The target is a diguanylate cyclase from Alphaproteobacteria.

Target sequence: MGEAATANEFSILVVDDAPENTMLLSLILKDQGNVTTALSGREAIDIALATTPDLILLDIQMPDLDGYDVIQALKGEERTRNIPVIFVTGLSDEGDEEKGLELGAIDYITKPFKPAVVKARVRNHLRLRDYALQLEKLNEELERLATTDPLTSAFNRRYFMTKLQDELKRSRRYDRSSSVLMLDIDHFKSINDTYGHDVGDIVLIEMVKVLENEIREFDTLARLGGEEFAILLPETNETSAKVSAVRLLDAVRKITIDAGGKPLNFTVSIGCSEFDGDYDTVEAVLKSADLALYEAKHSGRDRVVTKQSIPAA

Starting minibinder sequence: SSSFAEALAGMDIDELIEILVLLDKENRRIRSSDGSDGDRAARRVIDSIIAQILEQLRKRRDR

Modelled complex:
Amino acid sequence: MGEAATANEFSILVVDDAPENTMLLSLILKDQGNVTTALSGREAIDIALATTPDLILLDIQMPDLDGYDVIQALKGEERTRNIPVIFVTGLSDEGDEEKGLELGAIDYITKPFKPAVVKARVRNHLRLRDYALQLEKLNEELERLATTDPLTSAFNRRYFMTKLQDELKRSRRYDRSSSVLMLDIDHFKSINDTYGHDVGDIVLIEMVKVLENEIREFDTLARLGGEEFAILLPETNETSAKVSAVRLLDAVRKITIDAGGKPLNFTVSIGCSEFDGDYDTVEAVLKSADLALYEAKHSGRDRVVTKQSIPAA
Amino acid sequence: SSSFAEALAGMDIDELIEILVLLDKENRRIRSSDGSDGDRAARRVIDSIIAQILEQLRKRRDR
Repeated sequence: MGEAATANEFSILVVDDAPENTMLLSLILKDQGNVTTALSGREAIDIALATTPDLILLDIQMPDLDGYDVIQALKGEERTRNIPVIFVTGLSDEGDEEKGLELGAIDYITKPFKPAVVKARVRNHLRLRDYALQLEKLNEELERLATTDPLTSAFNRRYFMTKLQDELKRSRRYDRSSSVLMLDIDHFKSINDTYGHDVGDIVLIEMVKVLENEIREFDTLARLGGEEFAILLPETNETSAKVSAVRLLDAVRKITIDAGGKPLNFTVSIGCSEFDGDYDTVEAVLKSADLALYEAKHSGRDRVVTKQSIPAA
Repeated sequence: SSSFAEALAGMDIDELIEILVLLDKENRRIRSSDGSDGDRAARRVIDSIIAQILEQLRKRRDR
């Protein structure tokens, strides 16, 4: 069971130009969070920027900067635009409530207010905010589980195809080239046959760890299936991609697996292809890199072959 | 001031007593601190609220 947020972990800003009102609301709300007060619209904006409270109770009728001025200022700043605001309004007319909601307030409390009503509205909105944040975190975790290979934590085939499609569109729009590497573990079936599938799994896991340490943040490493991997290198021409591929090849050569007390080393073959906006489909891009990989495997393995280096028939 | 008095008038006696207890607790906390200008201003506000609550309770008793 994770630790639930206590009432003292929420930050509430109460804004009213009458000190009696801020004191009373602070006392009413003290069990729901840490209450800070502001006696003017200017002070309210300054505190909101500095502390980013979880909720603001905002009086409309204030001298100089009224509640409408304050909410507009808060919505204009990235740090504060998403802070929920509840207006505190007098009994003057219905227009204040409608206008406040149109300006982005999430609720209102009318004066004269009752402690039970204030408590209930604040509690409900703090709970709703907390639930929304929890759902966002859960969606991020579900996306992670849907986009990665469970054995290696590399991205999966589906995610790679999406990223490659996006990069192909970007290459068309900006007239820039990128590269794809296709990798296959040399003699992987033999590793499994000799040492068992548990050792084969370790080989896959360790290769991904080493490759991830060698690629840049914006590069995408994926397991396409079995012992086959792909790397997307954004904004990287074939010459630069080949340099990177040779470095990856060398890094894999240095891996040593403890296979039942014996050292196991292995290699990869890499096919490299540059692409730009001239390609029709993601499949055509992959086919180009796969042909280079095929040549790497059939010219002796443990090497990089680029598409441009393949002899014409 | 008149909008604050209206807020107190909308509370029942148990709510007013609850607020008095909270005000008394806060008043004791402030008196144990170092007497800053902020503390003195807070005591004045608390005393004002207490006086208004007691007047509300007196008015309801006299009805």

All structures and outcomes here are predictions from a structural model, plausible but never checked by experiment.

## Candidate 1: Ser2 and Ala7

The binder receives methionine in place of Ser2 and histidine in place of Ala7. Neither old residue has assignable contacts, because the starting design cannot be placed reliably on the target.

The candidate ranks better and becomes the parent. His7, in the first helix, rests against target Lys111 and Pro112, while Met2, in the preceding loop, grazes Pro112. Larger side chains probably help reach this target loop, though their contributions cannot be separated.

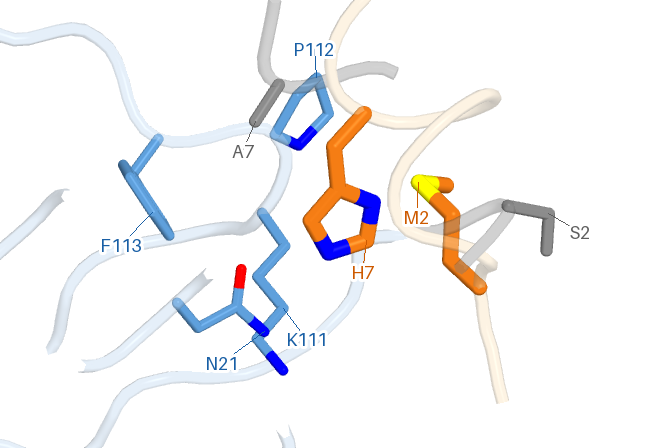
Methionine in place of Ser2 and histidine in place of Ala7, with old side chains gray, new ones orange, and target Asn21, Lys111, Pro112 and Phe113 blue. Each close-up shows one of several predicted models, with close polar atoms joined by dashes; the text counts only contacts that most of the models share.

## Candidate 2: Glu15 and Leu22

The second helix takes phenylalanine in place of Glu15, which touches target Lys114 and Pro115, and isoleucine in place of Leu22, which meets target Ile28.

Predicted affinity falls sharply, and the parent stays. No dependable binding arrangement emerges. Losing an acid beside a lysine may be responsible, as may putting a beta-branched residue in the helix.

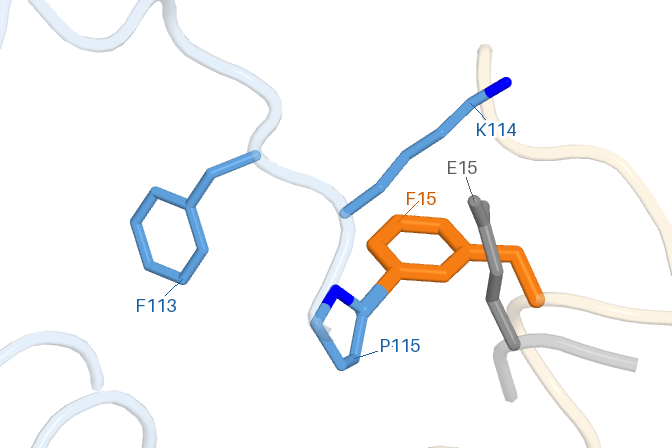
Phenylalanine in place of Glu15, near target Phe113, Lys114 and Pro115.

## Candidate 3: Phe4 and Leu23

Next come glutamate in place of Phe4 and isoleucine in place of Leu23. Phe4, in the first helix, lies against target Glu20, Asn21 and Leu24; Leu23, in the second, contacts target Leu27.

This pair scores far below the parent and is dropped. The binder's placement becomes uncertain. Plausibly, the new acid repels target Glu20 and suits nonpolar Leu24 poorly, although the isoleucine could also contribute.

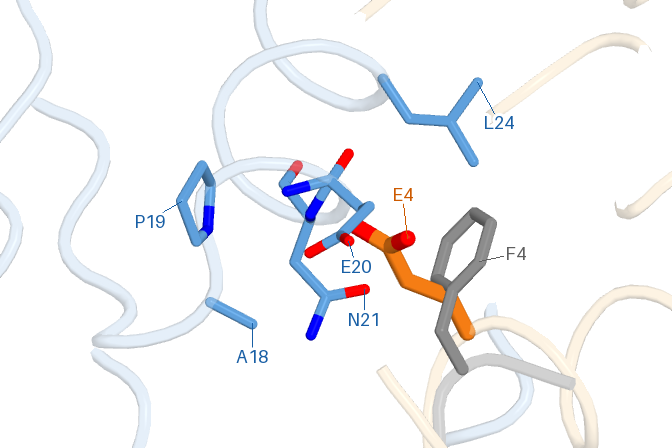
Glutamate in place of Phe4, overlaid on the parent's pose beside target Glu20, Asn21 and Leu24.

## Candidate 4: Glu26

The only substitution is glutamine in place of Glu26, a second-helix residue that leans on target Leu27 and forms a salt bridge with target Lys30.

The candidate ranks far worse, so glutamate stays. The model finds no convincing complex. Glutamine has nearly the same shape but no charge, which suggests that attraction to Lys30 matters.

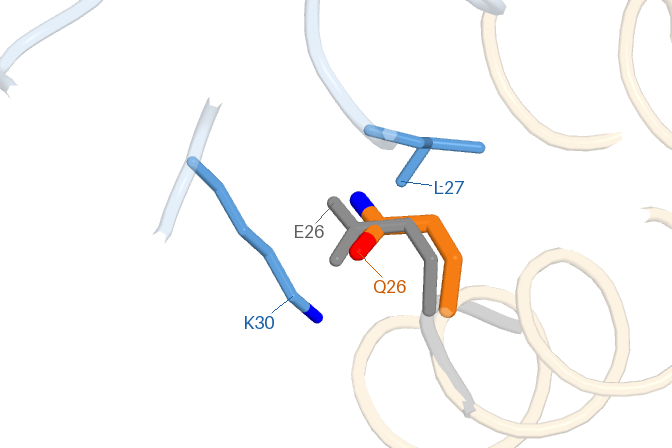
Glutamine in place of Glu26, with target Leu27 and Lys30.

## Candidate 5: Phe4

Now consider valine in place of Phe4, removing the ring that meets target Glu20, Asn21 and Leu24.

Predicted affinity rises, and valine is carried forward. Val4 still touches Glu20 and Leu24, and its backbone hydrogen-bonds to Asn21. Binder Ser1 gains hydrogen bonds to target Asp16, Asp17 and the Gln61 backbone, while binder Glu15 and Leu22 lose packing against target Lys114 and Ile28, respectively. A compact nonpolar side chain seems to let the binder's amino terminus settle closer.

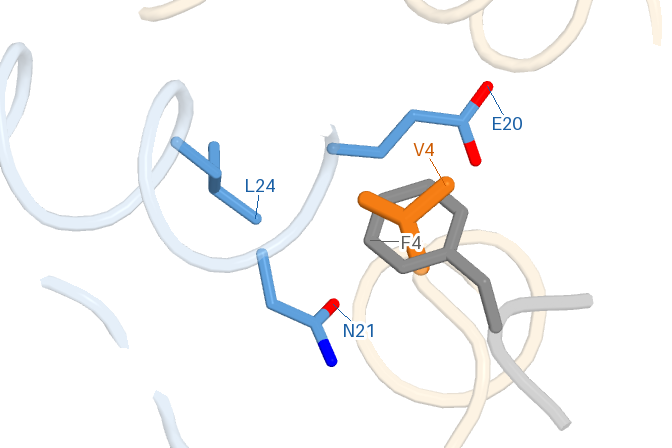
Valine in place of Phe4, with target Glu20, Asn21 and Leu24.

## Candidate 6: Glu6 and Glu15

This candidate has methionine in place of Glu6 and phenylalanine in place of Glu15. Glu6, in the first helix, only brushes target Pro112, whereas Glu15 forms a salt bridge with target Lys114 and touches Pro115.

It scores far below the parent and is set aside, with no trustworthy binding geometry. Both candidates carrying Phe15 fare badly, pointing to the loss of Glu15, though neither tests that substitution alone.

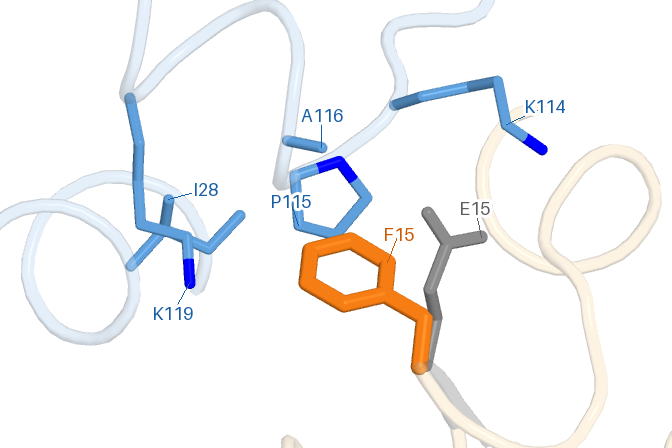
Phenylalanine in place of Glu15, overlaid on the parent's pose near target Lys114, Pro115 and Lys119.

## Candidate 7: Arg29 and Ala42

The substitutions are tyrosine in place of Arg29 and leucine in place of Ala42. Arg29, in the second helix, sits near the similarly charged target Lys30; Ala42, in the third, just reaches target Met23.

Predicted affinity falls steeply, and neither is kept. Tyr29 finds no lasting contact, while Leu42 packs against Met23. Binder Met11 gains target Leu24, but binder Glu26 loses target Leu27. Relieving repulsion and adding packing look helpful, so the contacts do not readily explain the fall.

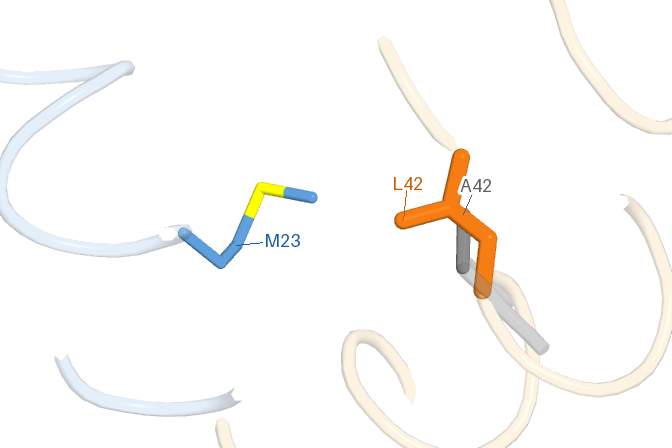
Leucine in place of Ala42, beside target Met23.

## Candidate 8: Gly10 and Leu23

Here the binder has valine in place of Gly10 and alanine in place of Leu23. Gly10, ending the first helix, hydrogen-bonds through its backbone to target Lys114; Leu23 rests on target Leu27.

The pair scores above the parent and replaces it. Val10 keeps the hydrogen bond and adds packing against target Pro112, while Ala23 scarcely reaches Leu27. Binder His7 gains target Leu24; binder Ser1 and Ile49 lose target Gln61 and Glu20, respectively. Covering the proline ring may help, but so may reducing bulk at position 23.

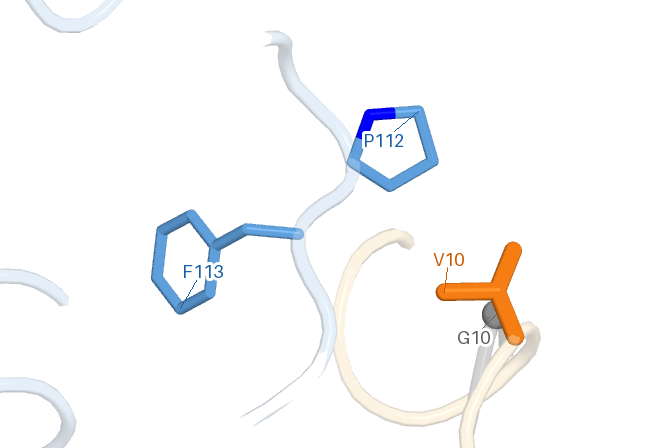
Valine in place of Gly10, with target Pro112 and Phe113.

## Candidate 9: Glu26

With leucine in place of Glu26, a nonpolar side chain replaces the acid that touches target Leu27 and pairs with target Lys30.

The result ranks far worse, and the parent stands. The binder cannot be positioned with any certainty. Since neither glutamine nor leucine serves here, negative charge is the likeliest requirement.

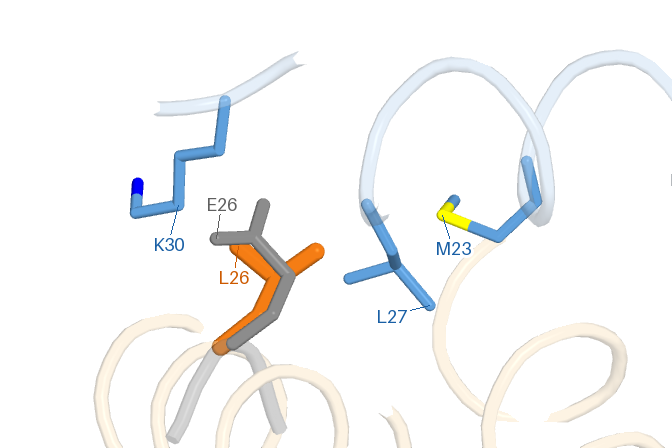
Leucine in place of Glu26, near target Met23, Leu27 and Lys30.

## Candidate 10: Met11 and Ile46

This candidate combines phenylalanine in place of Met11 with alanine in place of Ile46. Met11, in the loop after the first helix, contacts target Leu24 and Pro115; Ile46, in the third helix, contacts target Met23.

Predicted affinity is about unchanged, so the parent remains. Both new residues keep those partners. Target Leu27 gains binder Ile19 and loses binder Glu26, and binder Arg29 no longer sits near target Lys30. The substitutions may each be neutral, or may cancel.

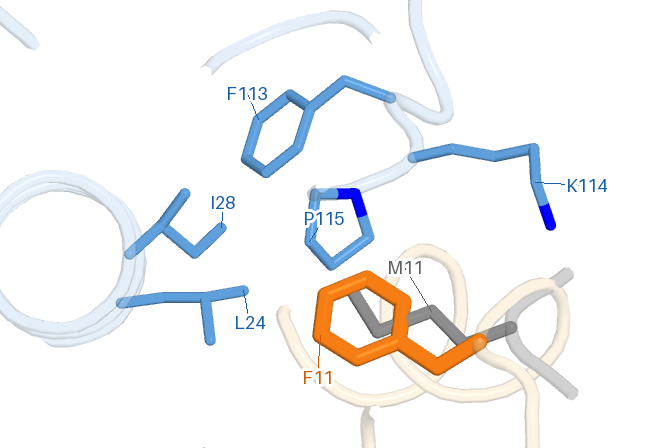
Phenylalanine in place of Met11, among target Leu24, Ile28, Phe113 and Pro115.

## Candidate 11: His7 and Ile19

Take aspartate in place of His7 and tryptophan in place of Ile19. His7 touches target Leu24, Lys111, Pro112 and Phe113, and hydrogen-bonds to the Phe113 backbone. Ile19, in the second helix, lies against target Leu24 and Ile28.

The candidate scores far below the parent and is discarded. No reliable complex is modelled. Aspartate probably cannot reproduce the histidine ring's contacts, and tryptophan may crowd the target helix; either could suffice.

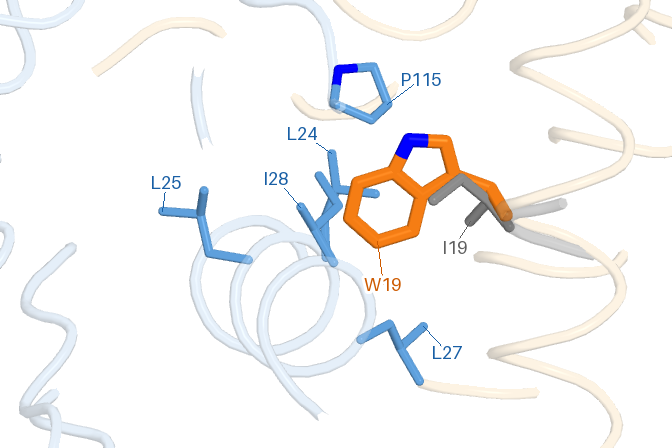
Tryptophan in place of Ile19, overlaid on the parent's pose near target Leu24, Leu27 and Ile28.

## Candidate 12: Met11 and Ile49

Phenylalanine in place of Met11 now accompanies valine in place of Ile49. Met11 touches target Leu24 and Pro115, and Ile49, in the third helix, touches target Met23.

This combination ranks better and becomes the parent. Phe11 keeps methionine's partners, and Val49 reaches target Glu20 as well as Met23. Binder Leu8 and Ser48 gain packing on target Leu24 and Glu20, respectively. Binder Val4 regains its backbone hydrogen bond to target Asn21, and binder Arg29 leaves target Lys30. Comparison with candidate 10 suggests that the smaller Val49 improves the fit, but Ala46 could have masked a benefit of Phe11 there.

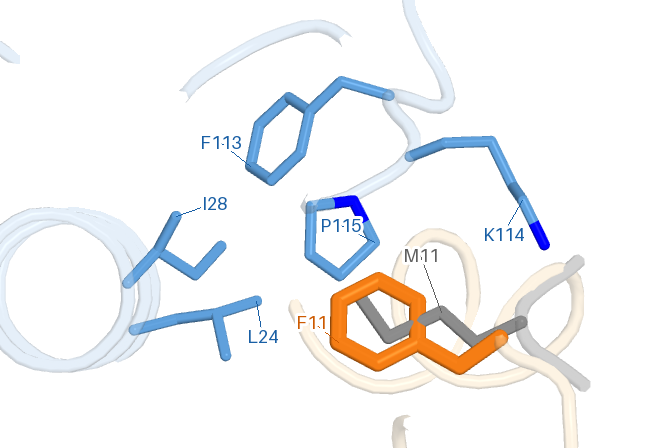
Phenylalanine in place of Met11, with target Leu24, Ile28, Lys114 and Pro115.

## Candidate 13: Met2 and Phe11

Two loop positions change, with leucine in place of Met2 and leucine in place of Phe11. Met2 lies on target Lys111 and Pro112, its backbone hydrogen-bonded to target Asn21. Phe11 spans target Leu24 and Pro115.

Predicted affinity falls a long way, and both are dropped. Leu2 preserves methionine's contacts, but Leu11 reaches only Pro115. Target Leu24 also loses binder Leu8 while gaining binder Ile19. Binder His7 loses its hydrogen bond, and binder Glu15 its packing on target Pro115. Leucine may be too short to bridge the site from position 11, although an effect at position 2 is not excluded.

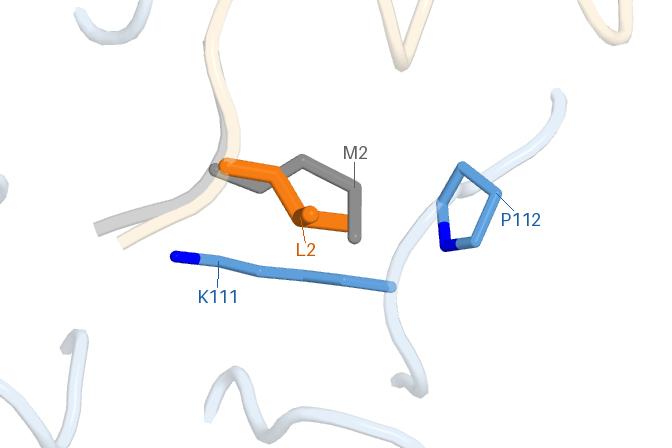
Leucine in place of Met2, beside target Lys111 and Pro112.

## Candidate 14: Glu6

The first helix receives leucine in place of Glu6, which makes only glancing contact with target Pro112.

The candidate ranks about level with the parent, which is retained. Leu6 likewise just skims Pro112, suggesting that this peripheral position contributes little.

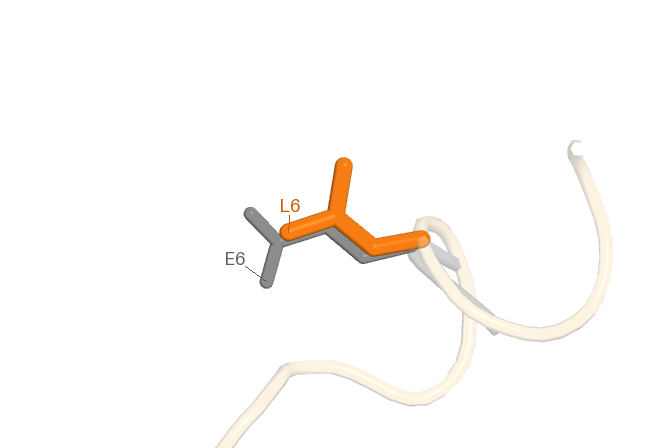
Leucine in place of Glu6, with no target residue near enough to draw.

## What the target wants

Candidate 12 is the best design overall and ranks far better than the start. It carries Met2, Val4, His7, Val10, Phe11, Ala23 and Val49, and its interface is modelled with confidence.

Final sequence: SMSVAEHLAVFDIDELIEILVLADKENRRIRSSDGSDGDRAARRVIDSVIAQILEQLRKRRDR

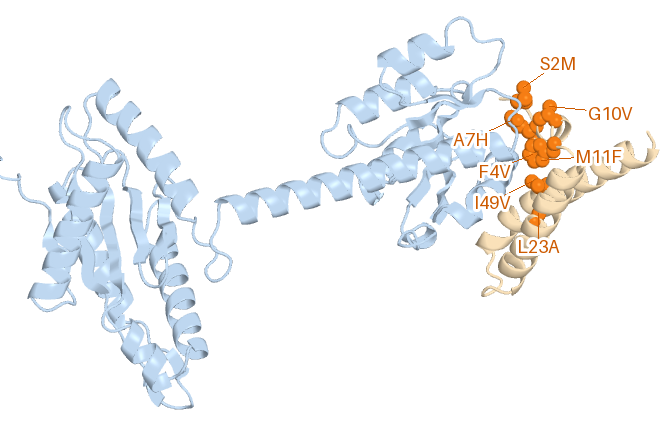
The whole final complex, with the target pale blue, the binder pale orange and side chains that differ from the start as orange spheres.

The predictions favor a nonpolar core linking the target's Leu24 helix to its stretch from Lys111 to Pro115. On the binder, this means compact valine at position 4, leucine at 8, valine at 10, a ring that packs and hydrogen-bonds at 7, and phenylalanine or methionine at 11. Binder Ile19 and Leu22 cover target Ile28 and Leu27, while binder Val45, Ile46 and Val49 gather around target Met23.

Around this core, they favor polar partners. Binder Ser1 hydrogen-bonds to target Asp16 and Asp17, and binder Ser48 and Gln52 to target Glu20. Binder Glu15 and Glu18 pair with target Lys114 and Lys119. Glutamate is also preferred at binder position 26, although its salt bridge is absent from the final model.

The clearest thing to avoid is neutralizing Glu26. Paired substitutions argue more tentatively against acids at binder positions 4 and 7, leucine at 11, bulky aromatics at 15 and 19, and Tyr29 combined with Leu42.